The target is the HalOD1 output domain-containing protein from Salinigranum, possibly a single domain of it: MADSDRHAVDGEPRQYSRDTTSPCSHAIVSAVATHLDCSPLDLEPLYLRVDPDALDALVDRQTGDTRTLSVSFGFAGCTVDADRHRIHVARDADTTLPDH

The starting antibody Fv, numbered sequentially along each chain, is: VH: QVQLTESGPGLVAPSQSLSITCTVSGFSLTDYSVHWVRQPPGKGLEWLVVILANGDKRYNSALKSRLSISKDNSKSQVFLKMNSLQTDDTAMYYCARDSTLDYWGQGTTLTVSS VL: DIELTQSPATLSVTPGDSVSLSCRASQSVFEWLHWYQQKSHESPRLLIKYASTLESGIPSRFSGSGSGTDFTLSINSVETEDFGMYFCQQELLGTLTFGGGTKLEIK

A model of the two together, with the target as the first chain:
């Protein structure tokens, strides 16, 4: 973490590497919980935003050795952009930042 | 000092309901989640339910139809109800704080018997 | 639900031995795994959080390692007060589950 025991509290976008042996949907839940410095239990269920099985099938299937296929959607007050190798997470501008 | 204390009926007949209370001190229920976990005699731990700081709830899916949870933030109390008790619900019932379960109560024993 | 399988079910050792206890998840739980000790007639006690972070007040002979599906709790030089049950617990997909436990007992 950049500070003491705090990171991403100010909403700075971050990239999280994927272990491709795990489903994309599970990696997204873990990355967003890490980004928000909260428990995965504190997040809304992912299936309210996207079909997790469809997401996994689309992103994780073999499409060659490039990262040209990615998906973007809103989840837990963040914008998530995911491909087979990485997950980008950024807090939405209208979520819980101090001084609005 | 963080403390959690369970209180409950001890002995209950089959088909009746369990009502137990977790009284907490040293932290606010608006800041921390509280979980219920049970342990049948000589067996492992089974997570039941959580009430989150914001009041949202998550349930063990196998038991969801029989469980209800609520809290009173001002009284520092969390309430568990479990319906349709059977003898295999006999267990020690614990409340614990946070998703890491960093503090546990001493537990309260429930025996379900005729 | 994500299942946690602990092995061995029972581990018999002599004080002073070093041991490793295994917890395997049916799906990756990343770092969202915790370890607990439960002595006879006591409530569980948190030992390790987030796979590898030692809880305050826990002796440094305890350590945790692993991520994803394979996790290990290690005890360097077992003390007599270490005998009891050990459980792992995960918190990823909206619910908590525990492993079945490993009993650490005197040989």
């Amino acid at each position: 973490m950049a500070d003491s025991d705090r990171h991403a509290v100010d909403g700075e976008p971050r990239q999280y590497s994927r272990d491709t042996t795990s489903p994309c949907s599970h990696a997204i839940v873990s990355a967003v919980a890490t980004h928000l410095d909260c428990s995965p239990l504190d997040l809304e269920p992912l299936y309210l935003r996207v079909d997790p099985d469809a997401l996994d099938a689309l992103v994780d299937r073999q499409t060659g050795d490039t990262r040209t296929l990615s998906v973007s959607f809103g989840f837990a007050g963040c914008t998530v952009d995911a491909d087979r190798h990485r997950i980008h997470v950024a807090r939405d501008a209208d979520t819980t930042l101090p001084d609005h | 000092q963080v403390q959690l204390t369970e209180s409950g009926p001890g002995l209950v007949a089959p088909s009746q309901s369990l009502s137990i209370t977790c009284t907490v001190s040293g932290f606010s229920l608006t800041d921390y989640s509280v979980h219920w976990v049970r342990q049948p005699p000589g067996k492992g731990l089974e997570w039941l339910v959580v009430i989150l700081a914001n009041g949202d709830k998550r349930y063990n899916s196998a038991l969801k139809s029989r469980l209800s949870i609520s809290k009173d933030n001002s009284k520092s109390q969390v309430f568990l109800k479990m319906n349709s008790l059977q003898t295999d619900d006999t267990a020690m019932y614990y409340c614990a704080r946070d998703s890491t379960l960093d503090y546990w109560g001493q537990g309260t024993t429930l025996t379900v018997s005729s | 639900d994500i299942e946690l399988t602990q092995s061995p079910a029972t581990l018999s050792v002599t004080p002073g031995d070093s041991v490793s206890l295994s917890c395997r998840a049916s799906q990756s739980v990343f770092e969202w795994l915790h370890w607990y000790q439960q002595k006879s007639h006591e409530s569980p006690r948190l030992l390790i959080k987030y796979a590898s972070t030692l809880e305050s007040g826990i002796p440094s002979r305890f350590s945790g390692s692993g991520s994803g599906t394979d996790f290990t709790l290690s005890i360097n030089s077992v003390e007599t007060e270490d005998f009891g049950m050990y459980f792992c617990q995960q918190e990823l997909l909206g619910t908590l589950t525990f492993g079945g436990g490993t009993k650490l007992e005197i040989k």

All structures and binding outcomes here are computer predictions, not measurements.

The first mutant combines VH Leu52→Phe with VL Leu93→Ile, and is predicted to weaken the interaction greatly. In the parent sequence, VH Leu52 rests against target Leu41 and VL Leu93 against target His26. The mutant cannot be placed reliably on the target, so it is unclear whether the larger ring or the altered branching is responsible.

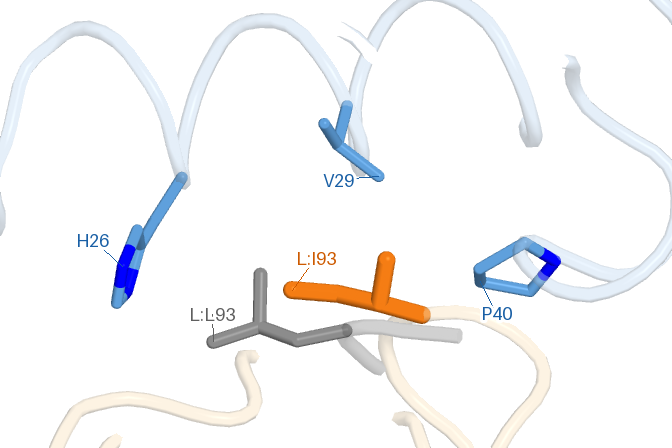
VL Leu93→Ile is overlaid on the parent pose, with the old side chain gray, the new one orange, and target His26, Val29 and Pro40 blue. Here and below, any dashes link polar atoms that lie close in one sampled model; the description keeps to bonds found in a majority of the models.

Next, VH Asp31→Ser and VH Leu52→Lys are examined. Predicted binding is enhanced, and this mutant becomes the parent sequence. VH position 31 makes no lasting contact before or after, while VH Lys52 trades packing against target Leu41 for a hydrogen bond to its backbone. VH Ser99 gains contact with that leucine, although VL Gln27 and Leu92 lose some packing. Neither change can be credited separately.

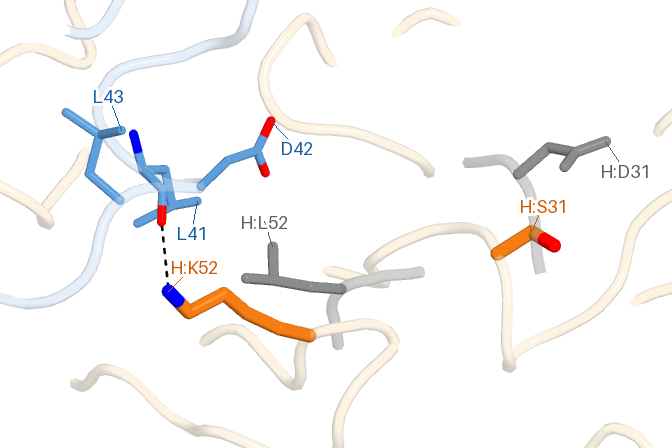
VH Leu52→Lys and Asp31→Ser are shown with target Leu41, Asp42 and Leu43.

With VL Gly94→Val, interaction is expected to be disfavoured, and the parent sequence is kept. Both residues only graze target Leu41, so the contacts do not explain the loss. Glycine may allow a backbone shape in CDR-L3 that valine adopts less easily.

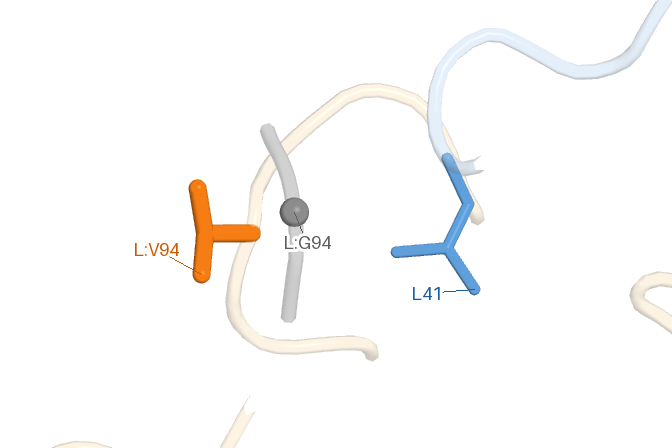
VL Gly94→Val is shown beside target Leu41.

Carrying VH Arg58→Tyr and VL Leu92→Gln, the binder is predicted to fall far short of the parent sequence. There, VH Arg58 lies against target Pro45 and VL Leu92 against target His26. The mutant has no dependable pose. Losing either a flexible, charged side chain or a nonpolar contact with the target helix could account for this.

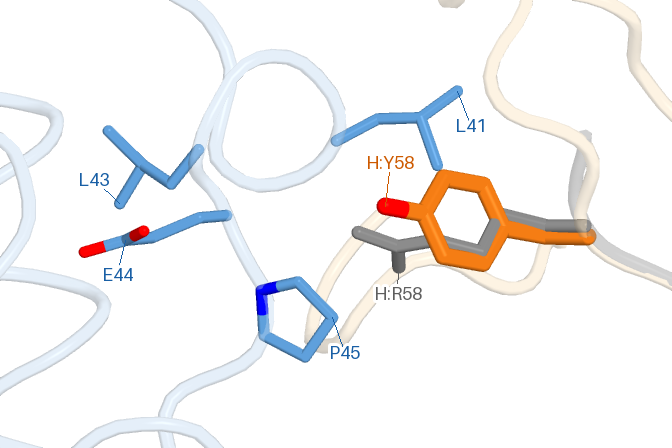
VH Arg58→Tyr is overlaid on the parent pose near target Leu41, Leu43, Glu44 and Pro45.

What VL Trp32→Phe and VL Leu92→Phe do to predicted binding is reduce it sharply. VL Phe32 still meets target Ser30, Ala33 and Pro40, but lacks the indole nitrogen that donates a hydrogen bond to Ser30, and no longer reaches target Thr34. The bond from VL Glu31 to that threonine also disappears, as does VH Ser99 packing against target Leu41. VL Phe92 touches more of the target than leucine does, adding Val29, Ser30 and Pro40, yet this does not rescue the pair.

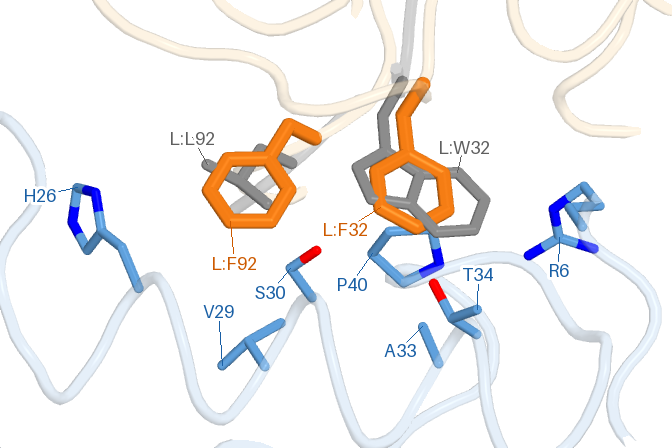
VL Trp32→Phe and Leu92→Phe are shown with target His26, Val29, Ser30, Ala33, Thr34 and Pro40.

The thing to know about VL Leu93→Arg is that it greatly weakens the modelled interaction. Leucine sits against target His26, whereas the arginine mutant finds no convincing placement. A long, charged side chain seems poorly suited to this packing role.

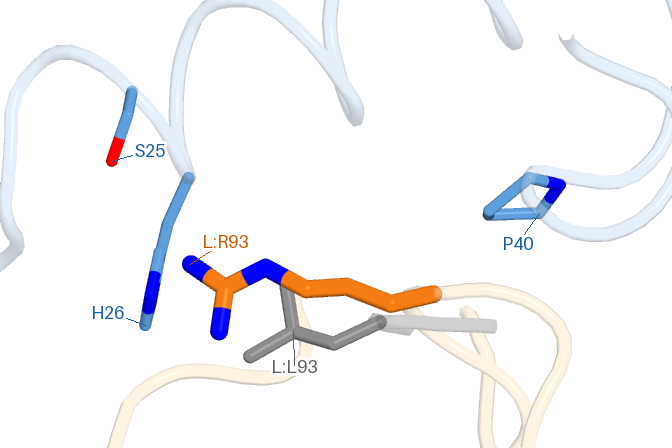
VL Leu93→Arg is overlaid on the parent pose near target Ser25, His26 and Pro40.

Here VL Trp32→Phe is paired with VL Leu96→Gln. Predicted binding is much diminished. In the parent sequence, the tryptophan covers target Ser30, Ala33, Thr34 and Pro40, while VL Leu96 just brushes target Leu41. No reliable pose emerges for the mutant. Both mutants containing VL Phe32 fare badly, which suggests that tryptophan matters, although neither isolates it.

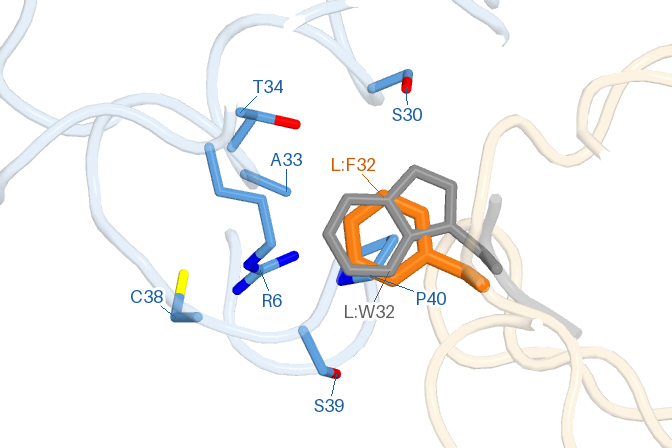
VL Trp32→Phe is overlaid on the parent pose near target Ser30, Ala33, Thr34 and Pro40.

With VL Leu92→Asn, interaction is expected to be strongly disfavoured. Leucine leans on target His26, and with the shorter, polar asparagine the binding geometry becomes uncertain. This single change suggests a need for nonpolar packing here, consistent with the earlier glutamine mutant.

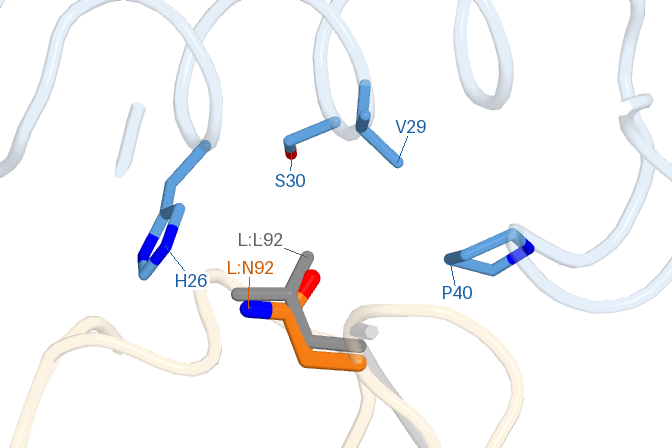
VL Leu92→Asn is overlaid on the parent pose near target His26, Val29, Ser30 and Pro40.

Given VH Ser99→Asp, the binder is predicted to underperform the parent sequence by a wide margin. Aspartate in CDR-H3 retains the hydrogen bond to target Ser39 and the contact with target Leu41, but brings a negative charge close to target Asp42. The pose shifts, and VH Lys52 loses its bond to the target backbone. Charge repulsion is a likely cause.

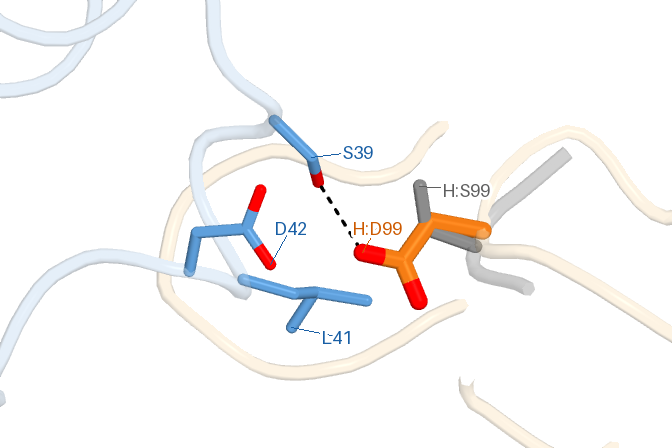
VH Ser99→Asp is shown with target Ser39, Leu41 and Asp42.

What VH Ser99→Ala and VL Phe30→Leu do to predicted binding is improve it, and both enter the parent sequence. Alanine gives up the hydrogen bond to target Ser39 and makes only glancing contact. VL Leu30 meets target Ser22 and His26, where phenylalanine covers His26, Ala27 and Ser30. Nearby, VL Ser28 gains hydrogen bonds to target Ser22 and, through its own backbone, to target His26, while VL Gln27 and Glu31 lose theirs. CDR-L1 may settle more favourably around the smaller leucine, but the two changes cannot be separated.

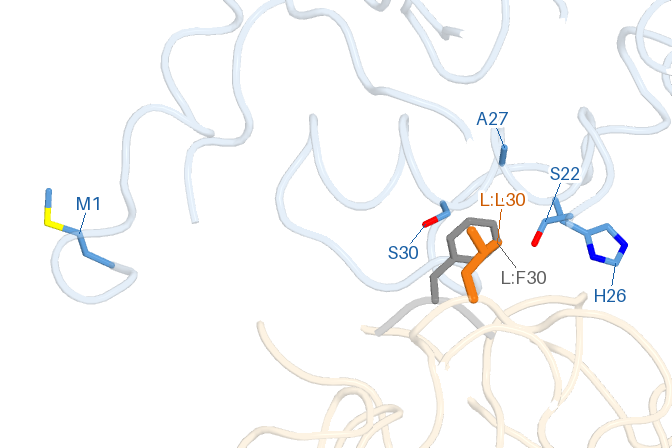
VL Phe30→Leu is shown with target Ser22, His26, Ala27 and Ser30.

Together, VH Ser31→Thr and VL Ser28→Gln greatly weaken the predicted interaction. VH position 31 loses a faint contact with target His100. VL Gln28 keeps the backbone bond to target His26, but exchanges the bond to target Ser22 for bonds to Thr21, and spreads across that loop from Thr21 to Pro23. These broader contacts do not readily explain the decline.

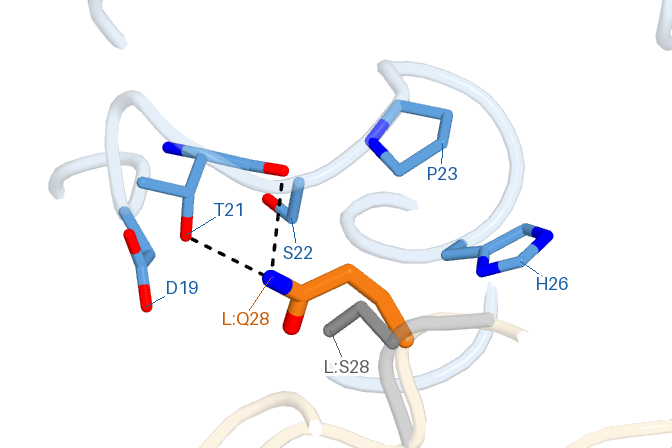
VL Ser28→Gln is shown with target Thr21, Ser22, Pro23 and His26.

Here the reversion VH Lys52→Leu is examined. Predicted binding is enhanced, and leucine is carried forward. Lysine bonds to the backbone of target Leu41 and lies against target Asp42, whereas leucine scarcely touches either. VH Arg58 now bonds to that backbone instead, perhaps making lysine dispensable. Thus one member of a successful pair need not be worth keeping in a later parent sequence.

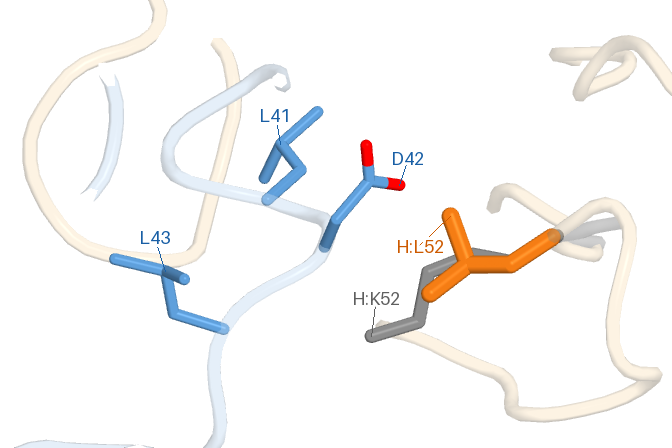
VH Lys52→Leu is shown with target Leu41, Asp42 and Leu43.

With VH His35→Lys and VL Gly94→Val, interaction is expected to be strongly disfavoured. Both positions skim target Leu41 before and after, and valine also brushes target Pro45. Elsewhere, VL Leu30 trades target His26 for Asp19. Valine is unfavourable alone in an earlier parent sequence, and a charge near the nonpolar target Leu41 may add to the cost.

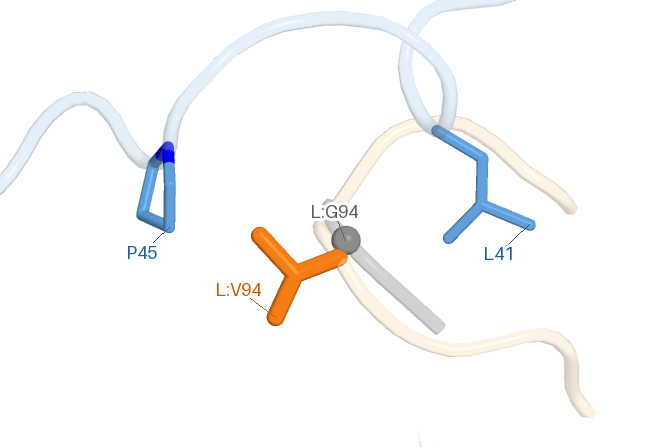
VL Gly94→Val is shown with target Leu41 and Pro45.

Carrying VL Glu31→Gln and VL Thr95→Ile, the binder is predicted to perform much like the parent sequence, which is retained. Neither residue at VL position 31 holds a steady contact, and both at VL position 95 only graze target Leu41. Such marginal involvement probably explains the tolerance.

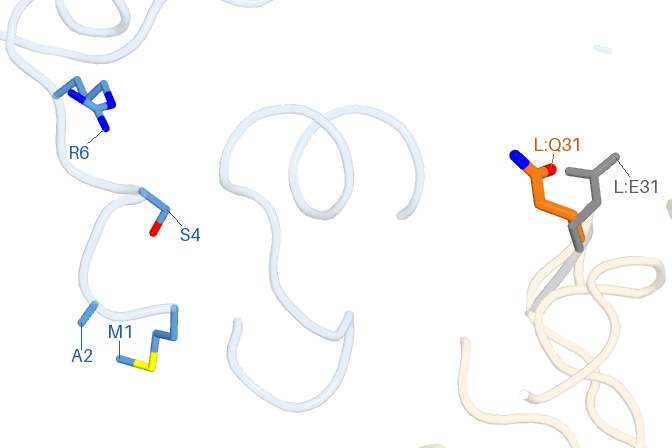
VL Glu31→Gln is shown with target Met1, Ala2, Ser4 and Arg6.

What VL Leu30→Gly and VL Leu92→Met do to predicted binding is reduce it severely. In the parent sequence, VL Leu30 covers target Ser22, His26 and Ser30, and VL Leu92 fits against target His26, Val29, Ser30 and Pro40. The mutant yields no trustworthy pose. Glycine removes a packing side chain and methionine alters the shape of another, so either could contribute.

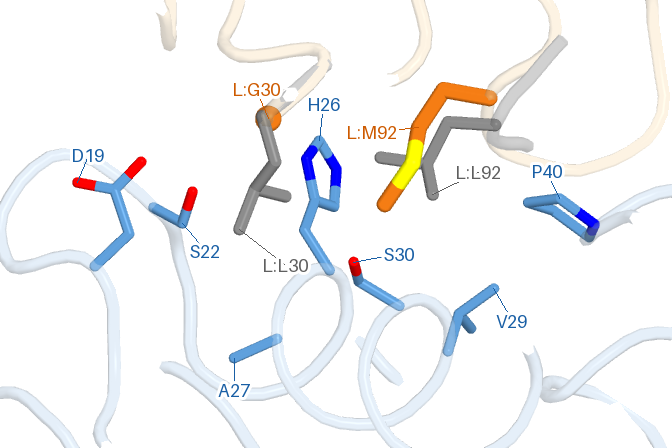
VL Leu30→Gly and Leu92→Met are overlaid on the parent pose near target Ser22, His26, Val29, Ser30 and Pro40.

The best design carries VH Asp31→Ser, VH Ser99→Ala and VL Phe30→Leu. It has a confidently modelled interface and is predicted to bind far better than the starting antibody: VH: QVQLTESGPGLVAPSQSLSITCTVSGFSLTSYSVHWVRQPPGKGLEWLVVILANGDKRYNSALKSRLSISKDNSKSQVFLKMNSLQTDDTAMYYCARDATLDYWGQGTTLTVSS VL: DIELTQSPATLSVTPGDSVSLSCRASQSVLEWLHWYQQKSHESPRLLIKYASTLESGIPSRFSGSGSGTDFTLSINSVETEDFGMYFCQQELLGTLTFGGGTKLEIK

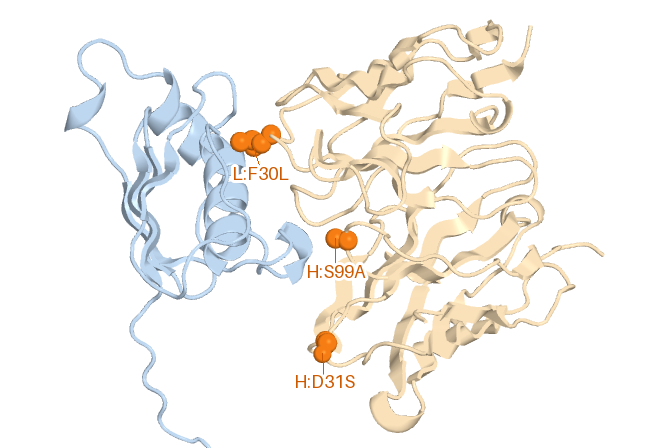
The final complex shows the target in pale blue and the binder in pale orange, with side chains that differ from the start as orange spheres.

The predictions favour a binder that covers the target helix around His26 and Ser30, mainly through VL, and grips the stretch from Ser39 to Leu43. Leucines at VL positions 30, 92 and 93 surround target His26, while VL Trp32 supplies both a broad ring and a hydrogen bond to target Ser30. A small polar residue, VL Ser28, bonds to target Ser22. On the second patch, VL Glu91 bonds to target Ser39, VL Leu96 meets target Leu41, and VH Arg58 donates hydrogen bonds to the backbone of target Leu41 and Leu43.

Around these contacts, the predictions favour leucine over lysine at VH position 52 in the final setting, a small uncharged residue at VH position 99, and glycine at VL position 94. They disfavour negative charge near target Asp42, polar or charged replacements for VL Leu92 and Leu93, and, less certainly, a smaller ring in place of VL Trp32.